Student: The target is a metallo-beta-lactamase domain-containing protein from Lactobacillaceae.

Target sequence: MELTVLGFYGGYPYNNIGTSGYLLKTKDFNLLIDCGSGVLMSLENVLDPLKLNAVILSHYHADHIADVGVLQYYWQLHEKRYQTDILPIYGHTLDKVQFDALTWPNATQKVAFDPNKVNNIGPFDISFLKTVHPVPAFAIRIKNRDNGKVLVYTADSRYFEELIDFSQNADLMIADTNFFANKTDQIWHMTTAQVGELAKKAKVKKLLISHLPQVNDFQRLLSETKKAVDGKVDVVLPKVGMKINL

Starting minibinder: NEELKRRYDALNVELVALYDAREEMSESFDGFSEEQQAEAKREMLRIRAEARQVEGEIKIVERRMDAERAAAQ

A model of the two together, with the target as the first chain:
Amino acid sequence: MELTVLGFYGGYPYNNIGTSGYLLKTKDFNLLIDCGSGVLMSLENVLDPLKLNAVILSHYHADHIADVGVLQYYWQLHEKRYQTDILPIYGHTLDKVQFDALTWPNATQKVAFDPNKVNNIGPFDISFLKTVHPVPAFAIRIKNRDNGKVLVYTADSRYFEELIDFSQNADLMIADTNFFANKTDQIWHMTTAQVGELAKKAKVKKLLISHLPQVNDFQRLLSETKKAVDGKVDVVLPKVGMKINL
Amino acid sequence: NEELKRRYDALNVELVALYDAREEMSESFDGFSEEQQAEAKREMLRIRAEARQVEGEIKIVERRMDAERAAAQ
């Protein structure tokens, strides 16, 4: 399966790069994971959006859903709409107003995921962990049944120990890395040092740092995270259009 | 600096309380009467507006704390 980065900034777009969104592509199933600002434009460069099979949303902060509305219009208004089915959009039910908005008649359909069990979506077994964030948000563990490979997406969270077991032996972890290691305040996101420690303790194979702050010093983010993994984990910076094979 | 930190912490407590209230209403929503569902939706919209203001204040205080920390170094 192939992961493509569509947007990786936290909060708002910066330097023509959007907010959270990732395409997980298999032979027969294309999953969009979050749909932040600029994600539809980035998606168009790598996949016909009408080839999406599902969308899964970690939570309803604006930087994870900003393009859902225009994706719904894309599905409603596109002249080739008749070539595809209603697009399912998976979300949690802990915000009724936002969950109900995922349905647009004849275009998209809200689907509740159950965070208390394994959800079967296409070729994937998907598990959830409620994160520590001001709004309900869920980390997502995706196992491909066909090849046994595991992707973990932390979504938005401060550090907490349950992330270690949830992330155990992931082939790829995409982690909320919104702060440099010297951040000392109470926070709702993780530092480079915390993300590196998480990846090392969970024994992940590759760590993609994401949800980045609006800084130009990507090398400091990378070097701090590499120091924290202590040579045990392959750490990569995001780039829009970047592909990672699992 | 200490006063900014106390305000930062208090704002985050308020934000969590607002979102916890919305979460509880969402979990109970299907068990509400039609009239109660309409009231709950109005309250969720009020909570969203208030939470957006609190989030904005948190960011302002956070930026001030960061700026003071940088100036002290």

All structures and effects here come from comparing computed predictions, not from measurements.

The binder's D30, on helix 1, forms a salt bridge with the target's K96. What does D30->N do?

Tutor: It is predicted to impair binding greatly, and the mutant has no reliable position on the target. Asparagine is similar in size but neutral, so the lost charge may be responsible.

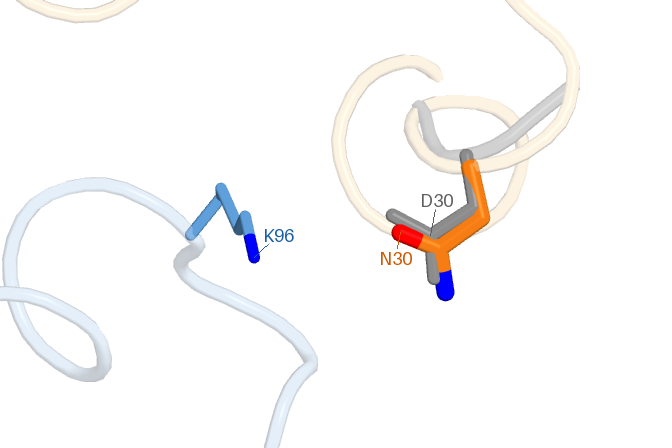
D30->N is shown with target K96, with the old side chain gray, the new one orange and the target blue. Throughout, dashed lines are the polar contacts of just the one model drawn; only those that persist from model to model count as bonds in the text.

Student: What about K41->N, on helix 2? That lysine only grazes the target's D100.

Tutor: Predicted binding is much weaker, with no clear docking arrangement. Such a faint contact doesn't explain so large an effect.

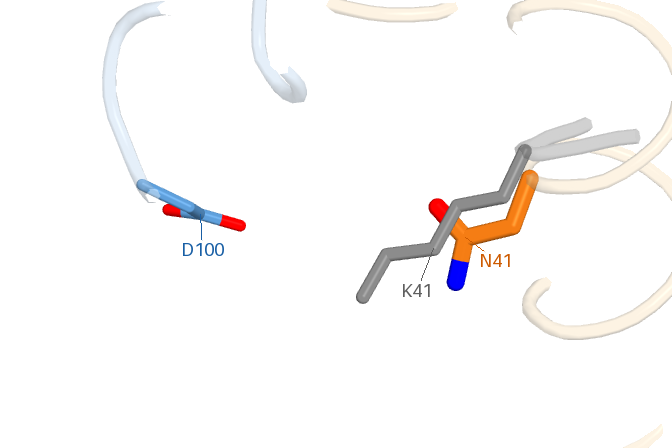
K41->N is shown with target D100.

Student: The binder's E55, also on helix 2, hydrogen-bonds to target H61. How does E55->L fare?

Tutor: It brings a large predicted loss and leaves the binder's placement uncertain. Leucine's side chain cannot hydrogen-bond, so it may be a poor partner for histidine here.

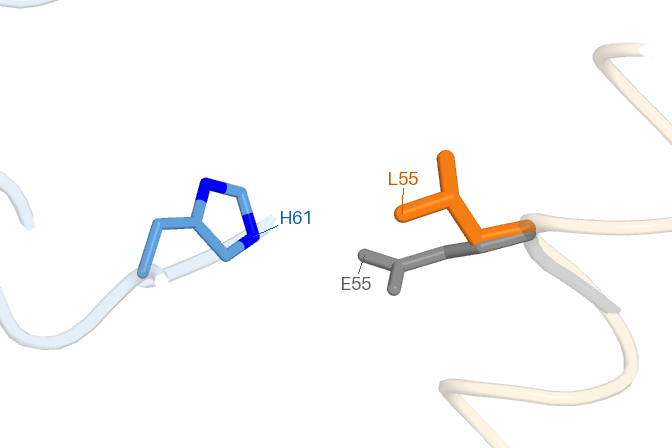
E55->L is overlaid on the earlier pose, beside target H61.

Student: Suppose N12->Y is paired with E55->S. N12, on helix 1, lies against target W188 and hydrogen-bonds to it, while E55 has its bond to H61.

Tutor: The modelled interaction gets far weaker, and no dependable complex emerges. Tyrosine may be too bulky or serine too short, but their effects can't be separated.

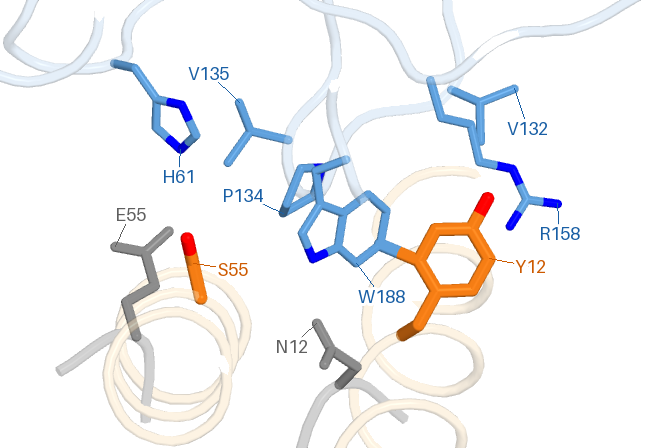
N12->Y and E55->S are shown with target H61, W188 and nearby residues.

Student: On helix 1, Y8 hydrogen-bonds to the backbone of target Q186. What happens with Y8->F?

Tutor: Predicted binding is stronger, making this the best design so far. F8 rests against target D185, as the binder's M65 now does too. Removing the hydroxyl may let the ring settle better against that loop.

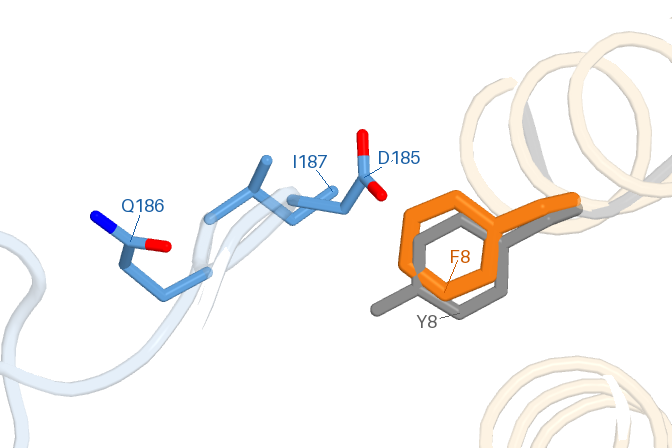
Y8->F is shown with target D185, Q186 and I187.

Student: With F8 carried forward, what about D66->Y? That helix 2 aspartate forms a salt bridge with target K183.

Tutor: The predicted effect is strongly negative, and the binding geometry is unresolved. A large neutral ring probably cannot stand in for the charge pair.

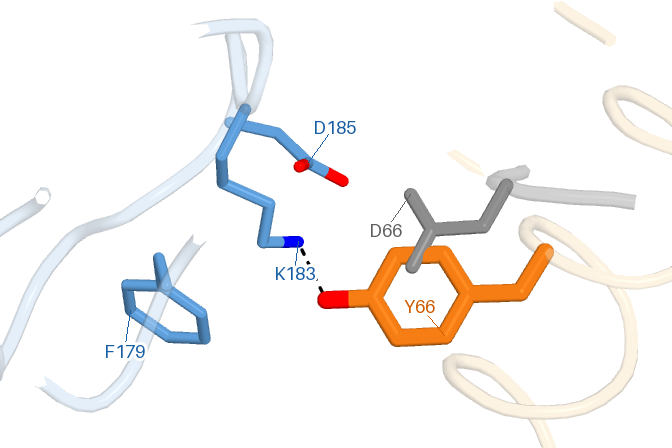
D66->Y is shown with target F179, K183 and D185.

Student: In the best design so far, E55 only brushes target H61. What does E55->M do?

Tutor: It is predicted to impair binding severely, with no trustworthy placement. Every mutant replacing E55 has lost heavily, so its charge may matter, though the light contact with H61 doesn't establish why.

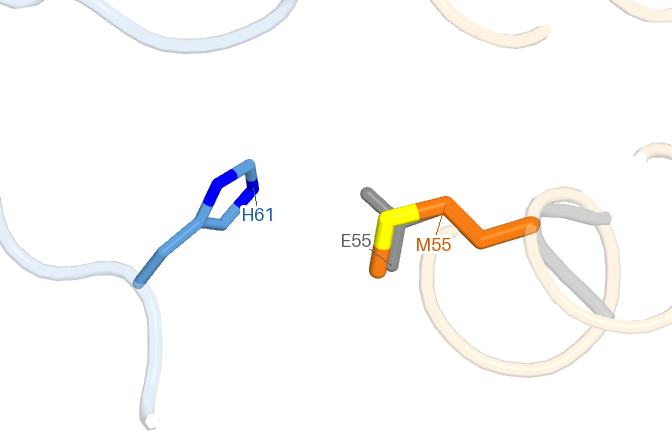
E55->M is overlaid on the earlier pose, beside target H61.

Student: And E27->R with E62->R? E27, on helix 1, leans on target L94, while E62, on helix 2, lies against target K183 and forms a salt bridge with it.

Tutor: Together they give a large predicted loss, without a convincing bound arrangement. Arginine at 62 could repel K183, but neither mutation is tested alone.

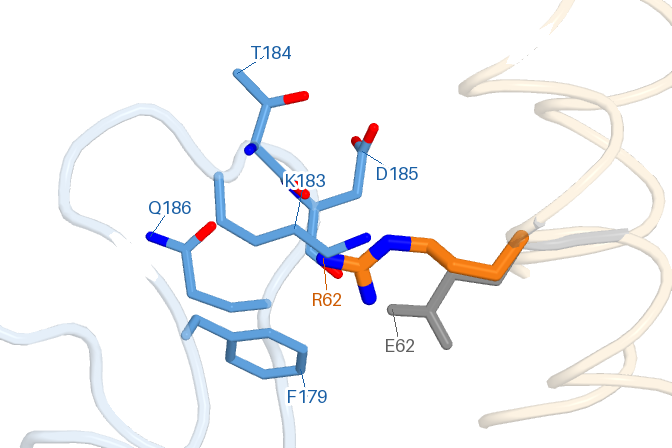
E62->R is overlaid on the earlier pose, near target F179, K183 and D185.

Student: How about E27->L, at that same contact with target L94?

Tutor: The modelled interaction gets stronger, so L27 joins F8 in the best design so far. It still touches L94, and a hydrophobic side chain probably suits that leucine better than a charged one.

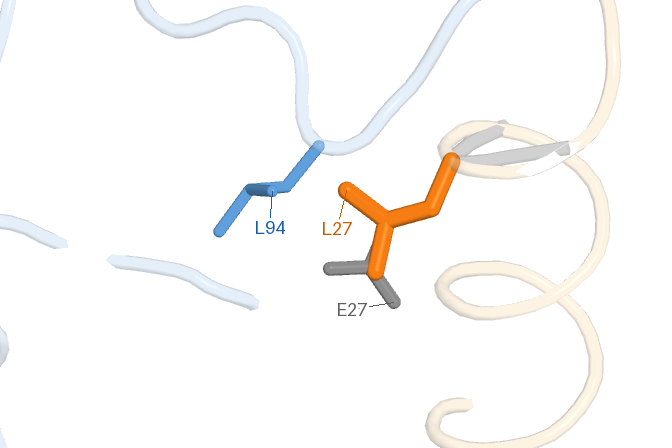
E27->L is shown with target L94.

Student: The binder's F8 rests against target D185. What follows from F8->L?

Tutor: Predicted binding is much weaker. L8 hardly reaches D185, and the binder's E62 loses its salt bridge to target K183. The phenyl ring may support this region in a way the smaller leucine cannot.

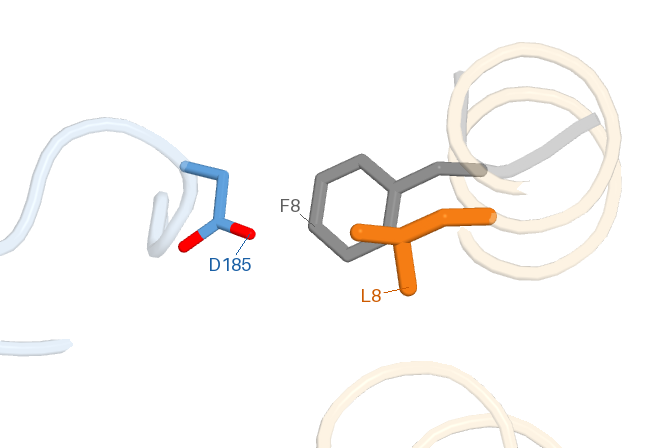
F8->L is shown with target D185.

Student: Take N12->L with F29->M, both on helix 1. N12 touches target I187 and W188, hydrogen-bonding to the latter, and F29 lies along target K96.

Tutor: The predicted effect is negative. Both new residues keep those neighbours, but the W188 hydrogen bond goes, as do binder D30's bridge to K96 and binder M65's contact with target D185. The binder's S26 gains hydrogen bonds to the backbone of target T93 and D95, and its K41 meets target V97. These gains apparently don't compensate, though neither mutation can be singled out.

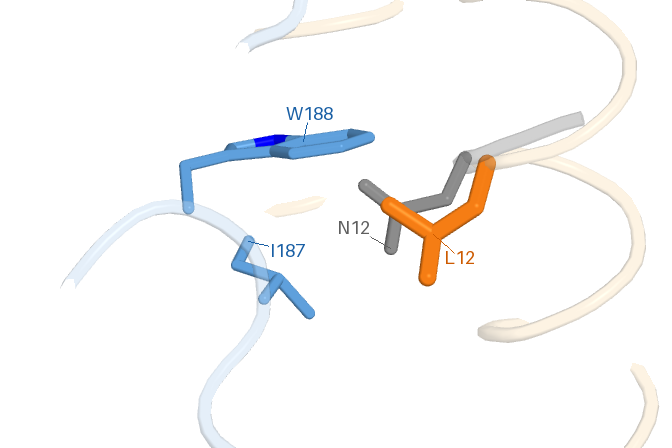
N12->L is shown with target I187 and W188.

Student: What of F8->H with S26->D? F8 contacts target D185. S26, on helix 1, nestles against target L94, D95 and K96 and hydrogen-bonds to the K96 backbone.

Tutor: The pair is predicted to impair binding greatly, leaving no clear fit. Aspartate might repel D95, or histidine might be too polar for position 8.

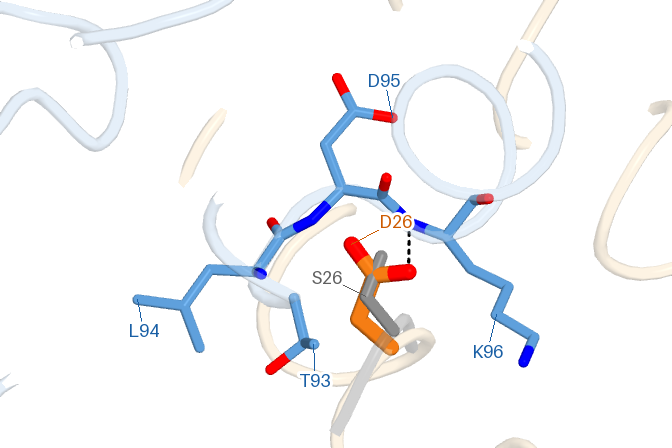
S26->D is shown with target T93, L94, D95 and K96.

Student: And S26->Y alone, where serine meets that same target stretch from L94 to K96?

Tutor: The modelled interaction gets far weaker, and the binder can't be placed with confidence. Both replacements for S26 are larger than serine, which suggests there is little room.

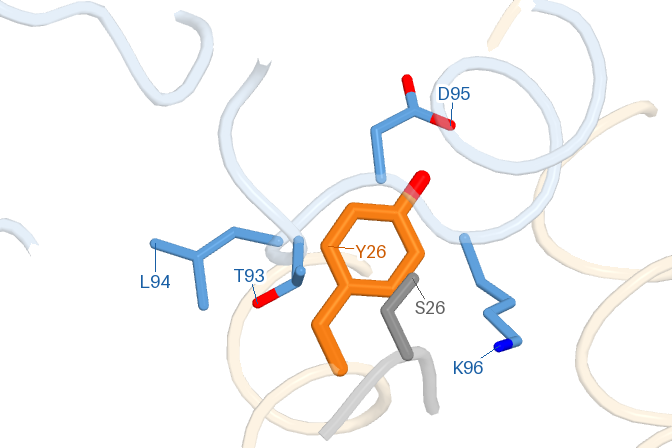
S26->Y is shown with target T93, L94, D95 and K96.

Student: The binder's D66 pairs with target K183. What does D66->E do?

Tutor: It causes a large predicted loss. Yet E66 keeps the salt bridge, and binder S26 gains a hydrogen bond to the backbone of target L94. The contacts don't explain this result, though side-chain length may matter.

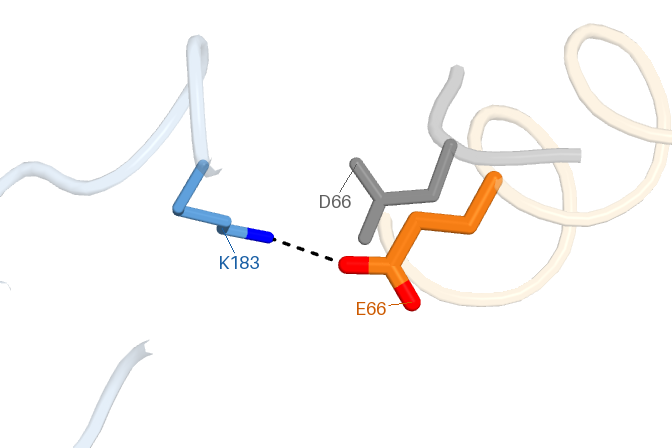
D66->E is shown with target K183.

Student: Near the end of helix 2, R69 hydrogen-bonds to target T184 and forms a salt bridge with target D185. What about R69->L?

Tutor: Predicted binding is weaker. L69 only skims T184, and binder E23 loses contact with target P136. The binder's R22 now presses against target D95 and its S26 bonds to the backbone of target L94, but losing R69's polar links probably outweighs that.

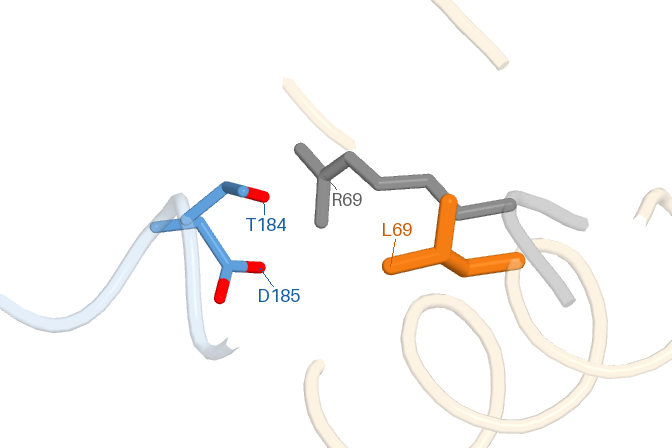
R69->L is shown with target T184 and D185.

Student: How do R22->I and L45->I fare together? R22, on helix 1, forms a salt bridge with target D95, while L45, on helix 2, has no consistent target contact.

Tutor: They are predicted to improve binding, and both are kept. I22 sits against D95 and I45 against target V97. The binder's R48 takes over the D95 salt bridge and touches target Q98, while its E55 regains the hydrogen bond to target H61. Binder E23 loses target P136, and binder D30 loses its bridge to target K96, so that bridge appears dispensable here. Added packing with D95 still paired may explain the gain, but neither mutation can take the credit alone.

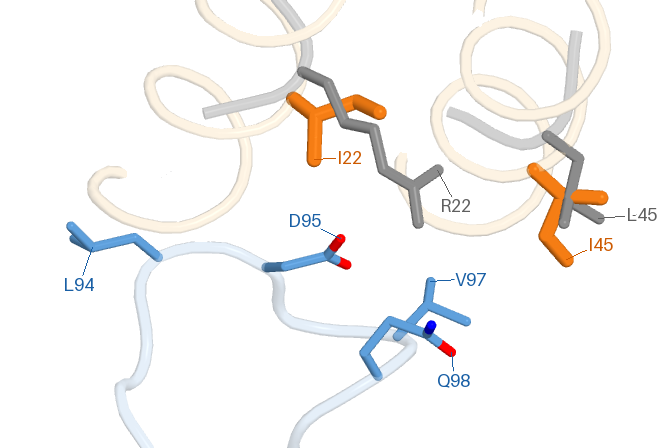
R22->I and L45->I are shown with target L94, D95, V97 and Q98.

Student: Which design is best overall?

Tutor: The one carrying Y8->F, R22->I, E27->L and L45->I, whose predicted binding is far stronger than the starting design's.

Its sequence: NEELKRRFDALNVELVALYDAIEEMSLSFDGFSEEQQAEAKREMIRIRAEARQVEGEIKIVERRMDAERAAAQ

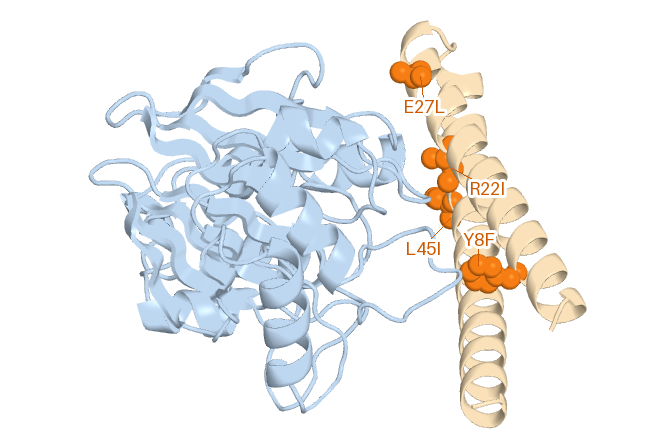
The whole final complex is shown with the target pale blue, the binder pale orange and the side chains that differ from the start as orange spheres.

Student: So what does this target want from a binder?

Tutor: Around the target's L94 to V97, the predictions favor hydrophobic side chains at binder positions 27, 29 and 44, and the isoleucine pair at 22 and 45. They also favor a small serine at 26 for the target's backbone, with R48 and K41 supplying positive charges for target D95 and D100.

Along helix 1, binder L15 and Y19 cover target P134, V16 meets target W188, and E23 pairs with target K130, though none of these is varied. Binder N12 and E55 provide hydrogen bonds to target W188 and H61.

At the target's K183 to D185 loop, the predictions favor complementary charges, with binder E62 and D66 facing K183 and R69 facing D185. Phenylalanine is the preferred residue tried at binder position 8, although its direct contact doesn't persist in the final model.

The predictions argue against bulk at binder position 26, a longer side chain at 66, leucine at 8, and removing the charge at 30, 41, 55 or 69, even where the modelled contact looks slight.